# A minibinder at the surface of 2-hydroxychromene-2-carboxylate isomerase

A lone tryptophan, set on a strand amid helices and loops, distinguished the binding site on this gammaproteobacterial 2-hydroxychromene-2-carboxylate isomerase. All structures and binding outcomes described here were computed, not measured.

Target sequence: MKSVEFYFDLGSPYSYLAYYRLLQMAEQQEIQIVYKPILLGGVFKATGNRSPIEIPVKGVYSILDMQRWAEYYHIPMHMNPHFPMNTLTLMRILTGVQLLHLEKFEQVLKLLFDAMFGTPQNLNEPTVLAEVLEPSGFSVDDIMSMVQSEVVKQKLITETEQAIQRGIFGTPTFFMGDEMYWGQDRLHFVEQALNKAS

Starting minibinder: LEFLVEALVTSSPHVTQWIIPFTAYWLARQYKKNGTDEVADQILDALKKKNPDIAKELQEYYERAKEVLENNDDDEVSSSYFYYFYY

A model of the two together, with the target as the first chain:
């Protein structure tokens, strides 16, 4: 089975598009998606890379471009009206679930991505976050335990640092072995690489 | 500034749902840098003349973004706060 490493942050609408596009690609062939939650803010600080939001004309273009890709992929995507949101807690939940409850990881990831950009919710509100995660079976205490866990906090930091060492400067980023592809709009090349490897 | 106002008033609602919060966040960063609402006031005044509903929505996002950025420390390495629109 061929694998694709997928580095992402829940705060990135481009990572949301990549997530759903990878799932579409996995319907067409057997692909193992290796999910790598990381802190995009930490990556930017370490590399000096910056969001398109810092340059107004580039930011407006990025929004238009993003909508074109969403339409092209047939992926419903909506702005979260609770922006700006802190995603650190959410990334810690993903890391904790990946470490301690791996069988639940894909369910939790879908719930959180959908609550960010599918049917947007205020995930910074603790009662809303608990309601969104209820289908996964995690209690408020389970969520708080993972968020406050030093092992989970350190794992997320270490994964972010390792991503930086690997040459990652933004999300989404993909690896096929040692071949790096940056941006959801380069998934066509990932798909080509998967086809050649079969 | 005129580019942002034009983008806000000519775009479909499907697109403006993203441009409004984007613009608000950028304005809040200008506020953090400069200590004044001057840039935001210029855009809001122009918008009020063209589309008061968009101006109101932008104002609401702007005030929220200013509050959020005031509590943000740019020196935090492990932080992924407030980083929409990345790639």

The 87-residue binder laid its second helix along a largely hydrophobic surface, while its tail reached that tryptophan, target Trp182. Each variant carried two binder mutations and was compared with the parent sequence, the best design at the time. Only improvements were carried forward.

## p.Phe3Leu and p.Phe85Leu

Binder Phe3, in the first helix, touched target Val57 and Val60; Phe85, in the tail, met target Ser51, Ile53 and Met79. Predicted affinity was lower with the leucines. Leu3 kept only Val57, and Leu85 moved to target Phe44 and Gly170, suggesting that the smaller side chains could not reproduce the aromatic packing.

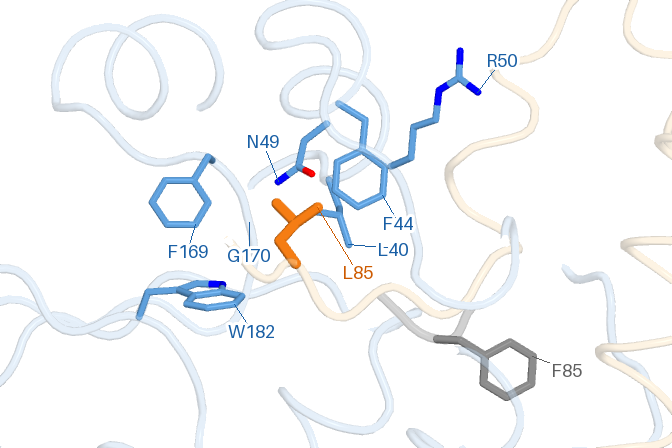
The p.Phe85Leu site, with the old side chain gray, the new one orange, and target residues including Phe44 and Gly170 blue. Only one of the repeated predictions is pictured each time, with dashes for its possible hydrogen bonds; the discussion ignores those that don't recur across predictions.

## p.Tyr81Phe and p.Tyr86Ala

Binder Tyr81, in the fifth helix, rested on target Asn86, and Tyr86 on target Phe44 and Ser51. Predicted affinity was essentially unchanged. Phe81 turned to target Met79 and Phe83, while Ala86 retained both partners, so the ring there appeared dispensable.

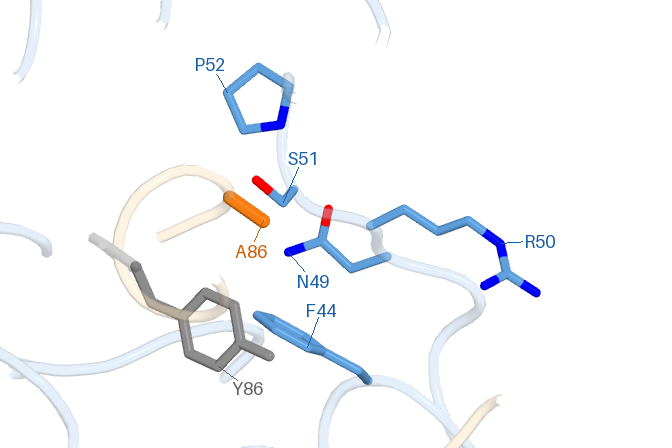
The p.Tyr86Ala site beside target Phe44 and Ser51.

## p.Gln17Tyr and p.Glu76Trp

Binder Gln17 hydrogen-bonded to the backbone of target Met79, whereas Glu76 grazed target Lys45. Expected affinity stayed about level. Tyr17 lost the bond, and Trp76 spread across target Leu39, Gly42, Lys45, Ile157 and Thr160. Loss and gain may have cancelled.

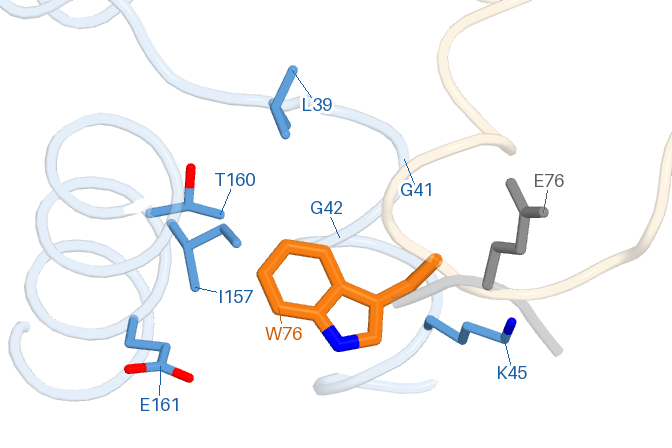
The p.Glu76Trp site with target Leu39, Lys45 and Ile157.

## p.Gln17Tyr and p.Ser80Lys

The same Gln17 mutation accompanied replacement of binder Ser80, which brushed target Leu39, Gly41, Thr87 and Leu88. The pair was expected to reduce affinity. The binder shifted, Tyr17 again lost its bond, and Lys80 approached target Lys45, where like charges may have repelled.

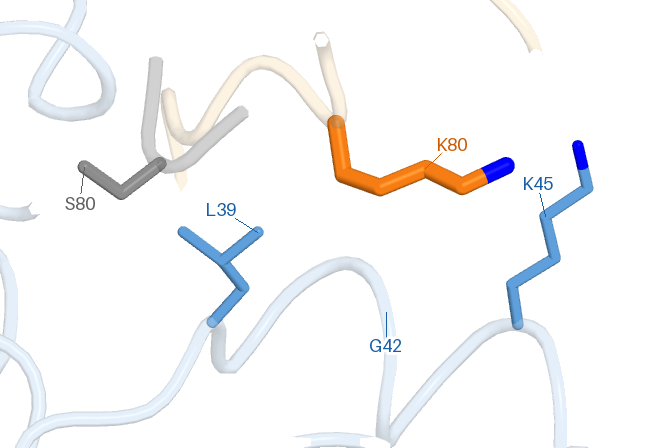
The p.Ser80Lys site near target Gly42 and Lys45.

## p.Trp18Leu and p.Ser80Met

Unlike the lightly engaged Ser80, binder Trp18 nestled among target Pro13, Ile63, Met66, Met77, His78, Met79 and Phe117. Predicted affinity was far lower. Leu18 reached only target Ile63, Gln67 and Met79, binder Gln17 lost its hydrogen bond, and Met80 met target Asn86. Leucine probably underfilled the pocket.

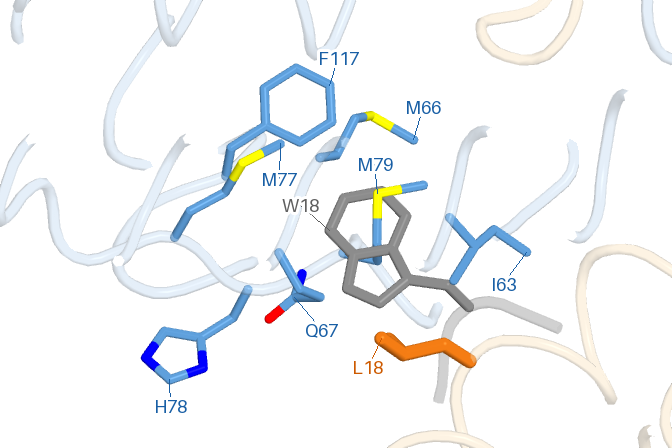
The p.Trp18Leu site amid target Ile63, Met66 and Met79.

## p.Tyr25His and p.Asp74Thr

Binder Tyr25 lay against target Ile53 and Phe83, and the backbone of loop residue Asp74 hydrogen-bonded to target Lys45. The mutations left predicted affinity much the same. Neither replacement held a lasting contact, implying that these interactions contributed little.

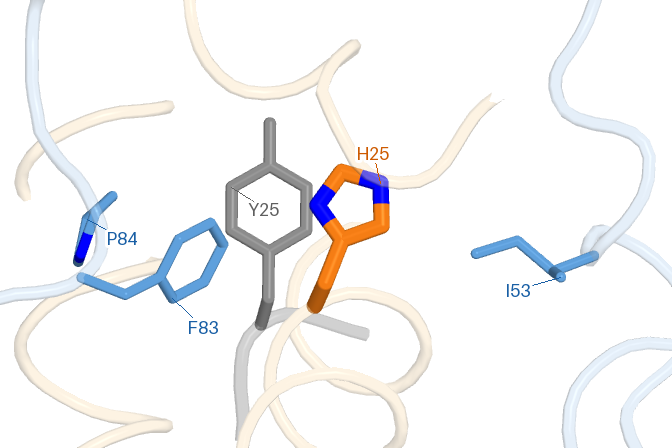
The p.Tyr25His site with target Ile53 and Phe83.

## p.Trp18Pro and p.Val68Phe

This variant replaced the pocket-filling Trp18 and fourth-helix Val68, which touched target Pro84. Predicted affinity fell. Pro18 retained only target Ile63 and Met79, although Phe68 added target Met85 and Asn86. Proline likely left a cavity and may have distorted the second helix.

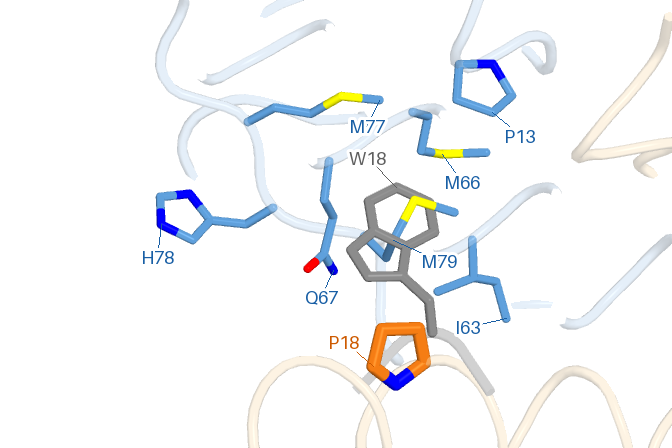
The p.Trp18Pro site facing target Ile63 and Met79.

## p.His14Gln and p.Tyr87Gln

Binder His14 hydrogen-bonded to target Gln67, and terminal Tyr87 leaned on target Tyr14 and Trp182. Predicted affinity was higher, and this variant became the parent sequence. Gln14 preserved the bond, Gln87 stayed against Trp182, and binder Tyr81 and Tyr83 gained target Pro84 and Leu40, respectively. A slimmer terminus may have let the tail resettle, though neither mutation was tested alone.

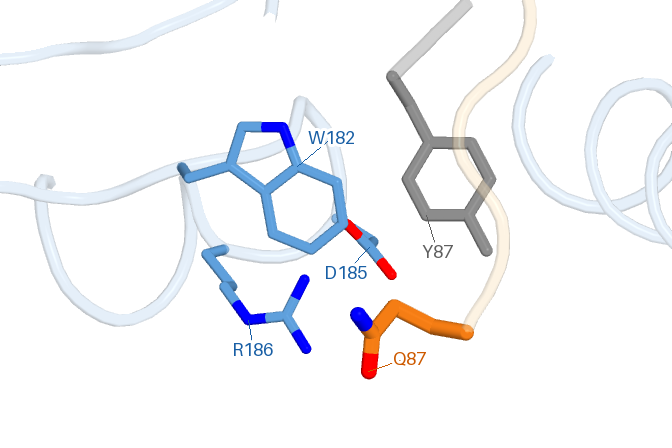
The p.Tyr87Gln site beside target Trp182, Asp185 and Arg186.

## p.Tyr61Ser and p.Phe85Ile

From the fourth helix, binder Tyr61 touched target Phe83 and hydrogen-bonded to the target Pro81 backbone; Phe85 now only skimmed target Tyr14. These mutations were expected to reduce affinity sharply. Ser61 disengaged, and Ile85 made only glancing contacts around target Ile63. Serine was presumably too short to reach the target loop.

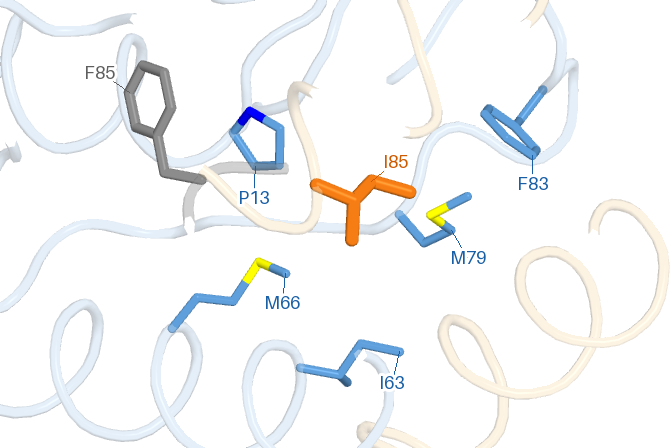
The p.Phe85Ile site near target Pro13, Ile63 and Met66.

## p.Tyr61Ala and p.Phe82Tyr

Binder Tyr61, the partner of target Pro81, was mutated alongside Phe82, which had no persistent contact. Lower predicted affinity followed. Tyr82 found target Phe44 and Ser51, but Ala61 disengaged and binder Arg64 lost its bond to Pro81, again suggesting a weakened hold on that loop.

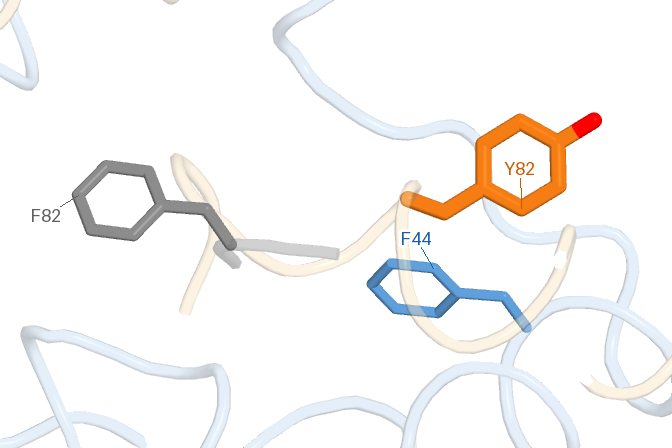
The p.Phe82Tyr site with target Phe44.

## p.Phe22Leu and p.Ala65Asn

Binder Phe22 covered target Ile53, Pro56, Gly59 and Ile63, while Ala65 scarcely reached target Pro84. Predicted affinity dropped steeply. Leu22 occupied much the same patch and Asn65 pressed against Pro84, but binder Arg64 lost its hydrogen bonds to the target backbone. Either the missing ring or the disturbed loop contacts could have been responsible.

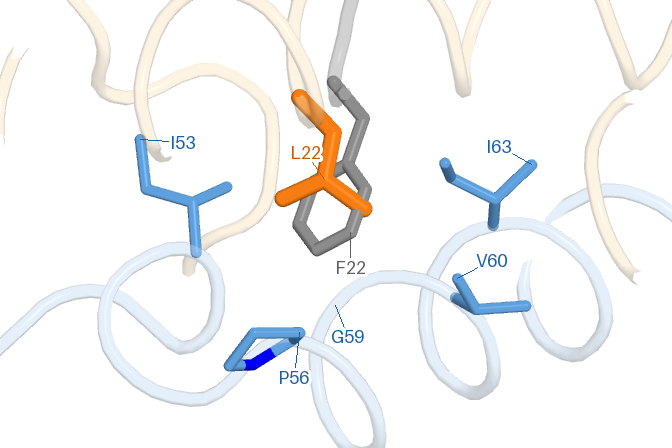
The p.Phe22Leu site over target Ile53, Gly59 and Ile63.

## p.Tyr83Ala and p.Tyr84Pro

In the binder's tail, Tyr83 contacted target Leu40, Gly41 and Phe44, and Tyr84 brushed target Tyr14. The pair was expected to enhance affinity and entered the parent sequence. Ala83 met target Gly11, Pro84 fitted against target Pro13 and Phe83, and the backbone of binder Phe85 hydrogen-bonded to target Ser51. A less bulky, stiffer tail plausibly seated better.

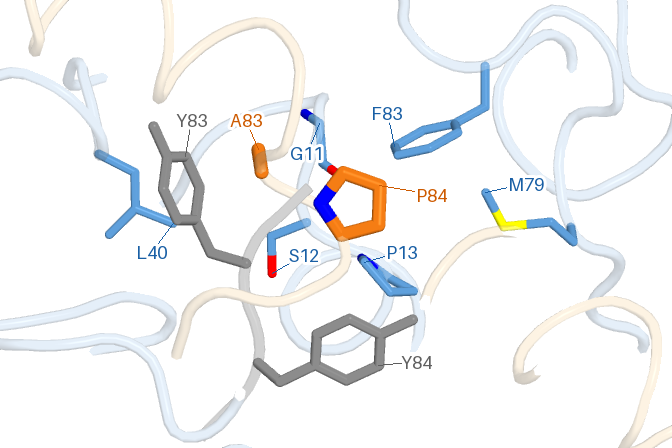
The p.Tyr83Ala and p.Tyr84Pro sites among target Gly11, Pro13 and Phe83.

## p.Gln14Glu and p.Phe22His

Binder Gln14 now lightly touched target Gln67, while Phe22 covered its hydrophobic patch. Predicted affinity was lower. Glu14 remained peripheral, and His22 kept only target Ile53 and Ile63. A smaller, polar ring probably suited this surface poorly.

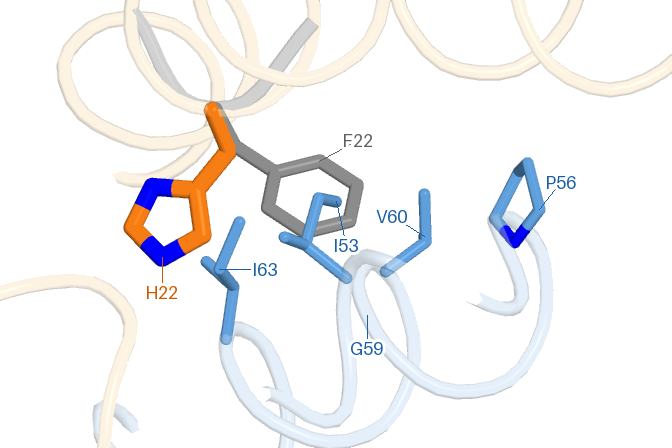
The p.Phe22His site with target Ile53, Val60 and Ile63.

## p.Gln17Glu and p.Ser79Ile

Binder Gln17 engaged target His78 and Met79; fifth-helix Ser79 sat against target Gly41. This variant had much lower predicted affinity. Glu17 kept the backbone bond, but the binder shifted, bringing Ile79 to target Phe83, Pro84, Met85 and Met116. Branched isoleucine may not have fitted where serine had.

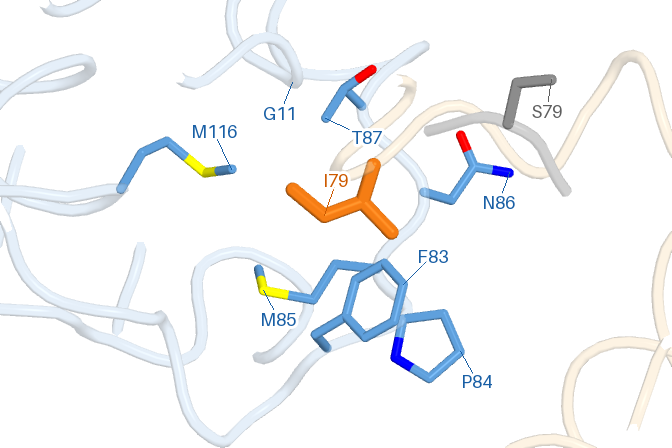
The p.Ser79Ile site beside target Phe83, Pro84 and Met85.

## p.Trp26Val and p.Ser79Ile

The same Ser79 mutation was paired with replacement of binder Trp26, which rested on target Ile53 and Pro56. Affinity was predicted to fall. Val26 kept only Ile53, Ile79 found no stable partner, and binder Arg29 lost its salt bridge to target Glu54. The binder shifted again, casting suspicion on isoleucine without isolating its effect.

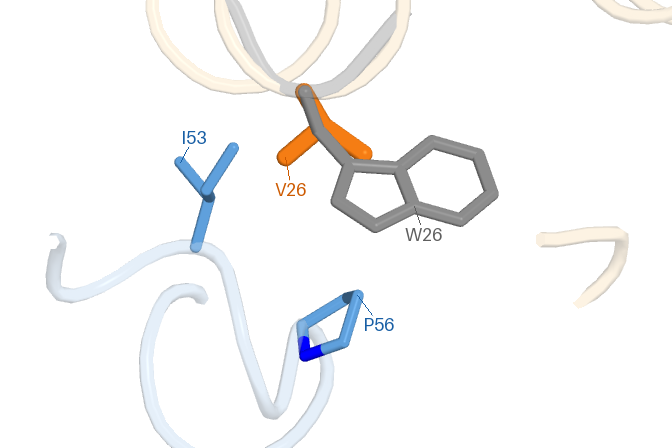
The p.Trp26Val site near target Ile53 and Pro56.

## The resulting design and the target's preferences

The best design combined p.His14Gln, p.Tyr83Ala, p.Tyr84Pro and p.Tyr87Gln. Its interface was modeled with confidence, and its predicted affinity was far higher than at the start.

Final sequence: LEFLVEALVTSSPQVTQWIIPFTAYWLARQYKKNGTDEVADQILDALKKKNPDIAKELQEYYERAKEVLENNDDDEVSSSYFAPFYQ

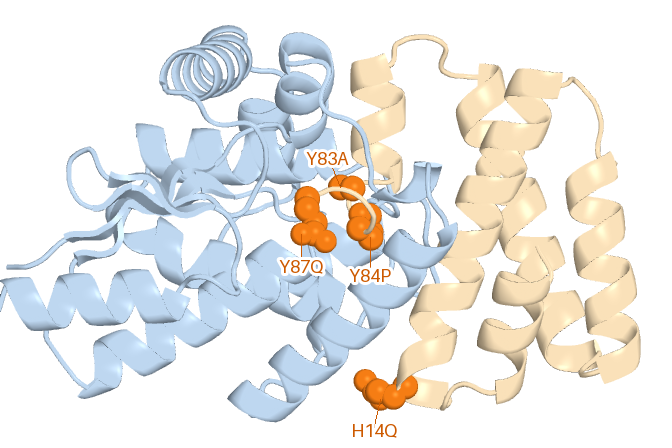
The final complex, with the target pale blue, the binder pale orange and the mutated side chains as orange spheres.

Because mutations came in pairs, preferences at single positions remained inferences. The predictions favored large aromatics on the binder's second helix: Trp18 in the methionine-rich pocket and Phe22 over target Gly59. They also favored binder Tyr61 and Arg64, long enough to reach the target loop from Pro81 to Pro84 and able to hydrogen-bond to its backbone.

In the tail, the models preferred compact Ala83 and Pro84 and polar Gln87, which ultimately hydrogen-bonded to target Tyr14 and, through its backbone, to target Thr171 and Trp182. They disfavored smaller residues at binder positions 18, 22 and 61, isoleucine at 79 and lysine at 80, even when new contacts formed elsewhere.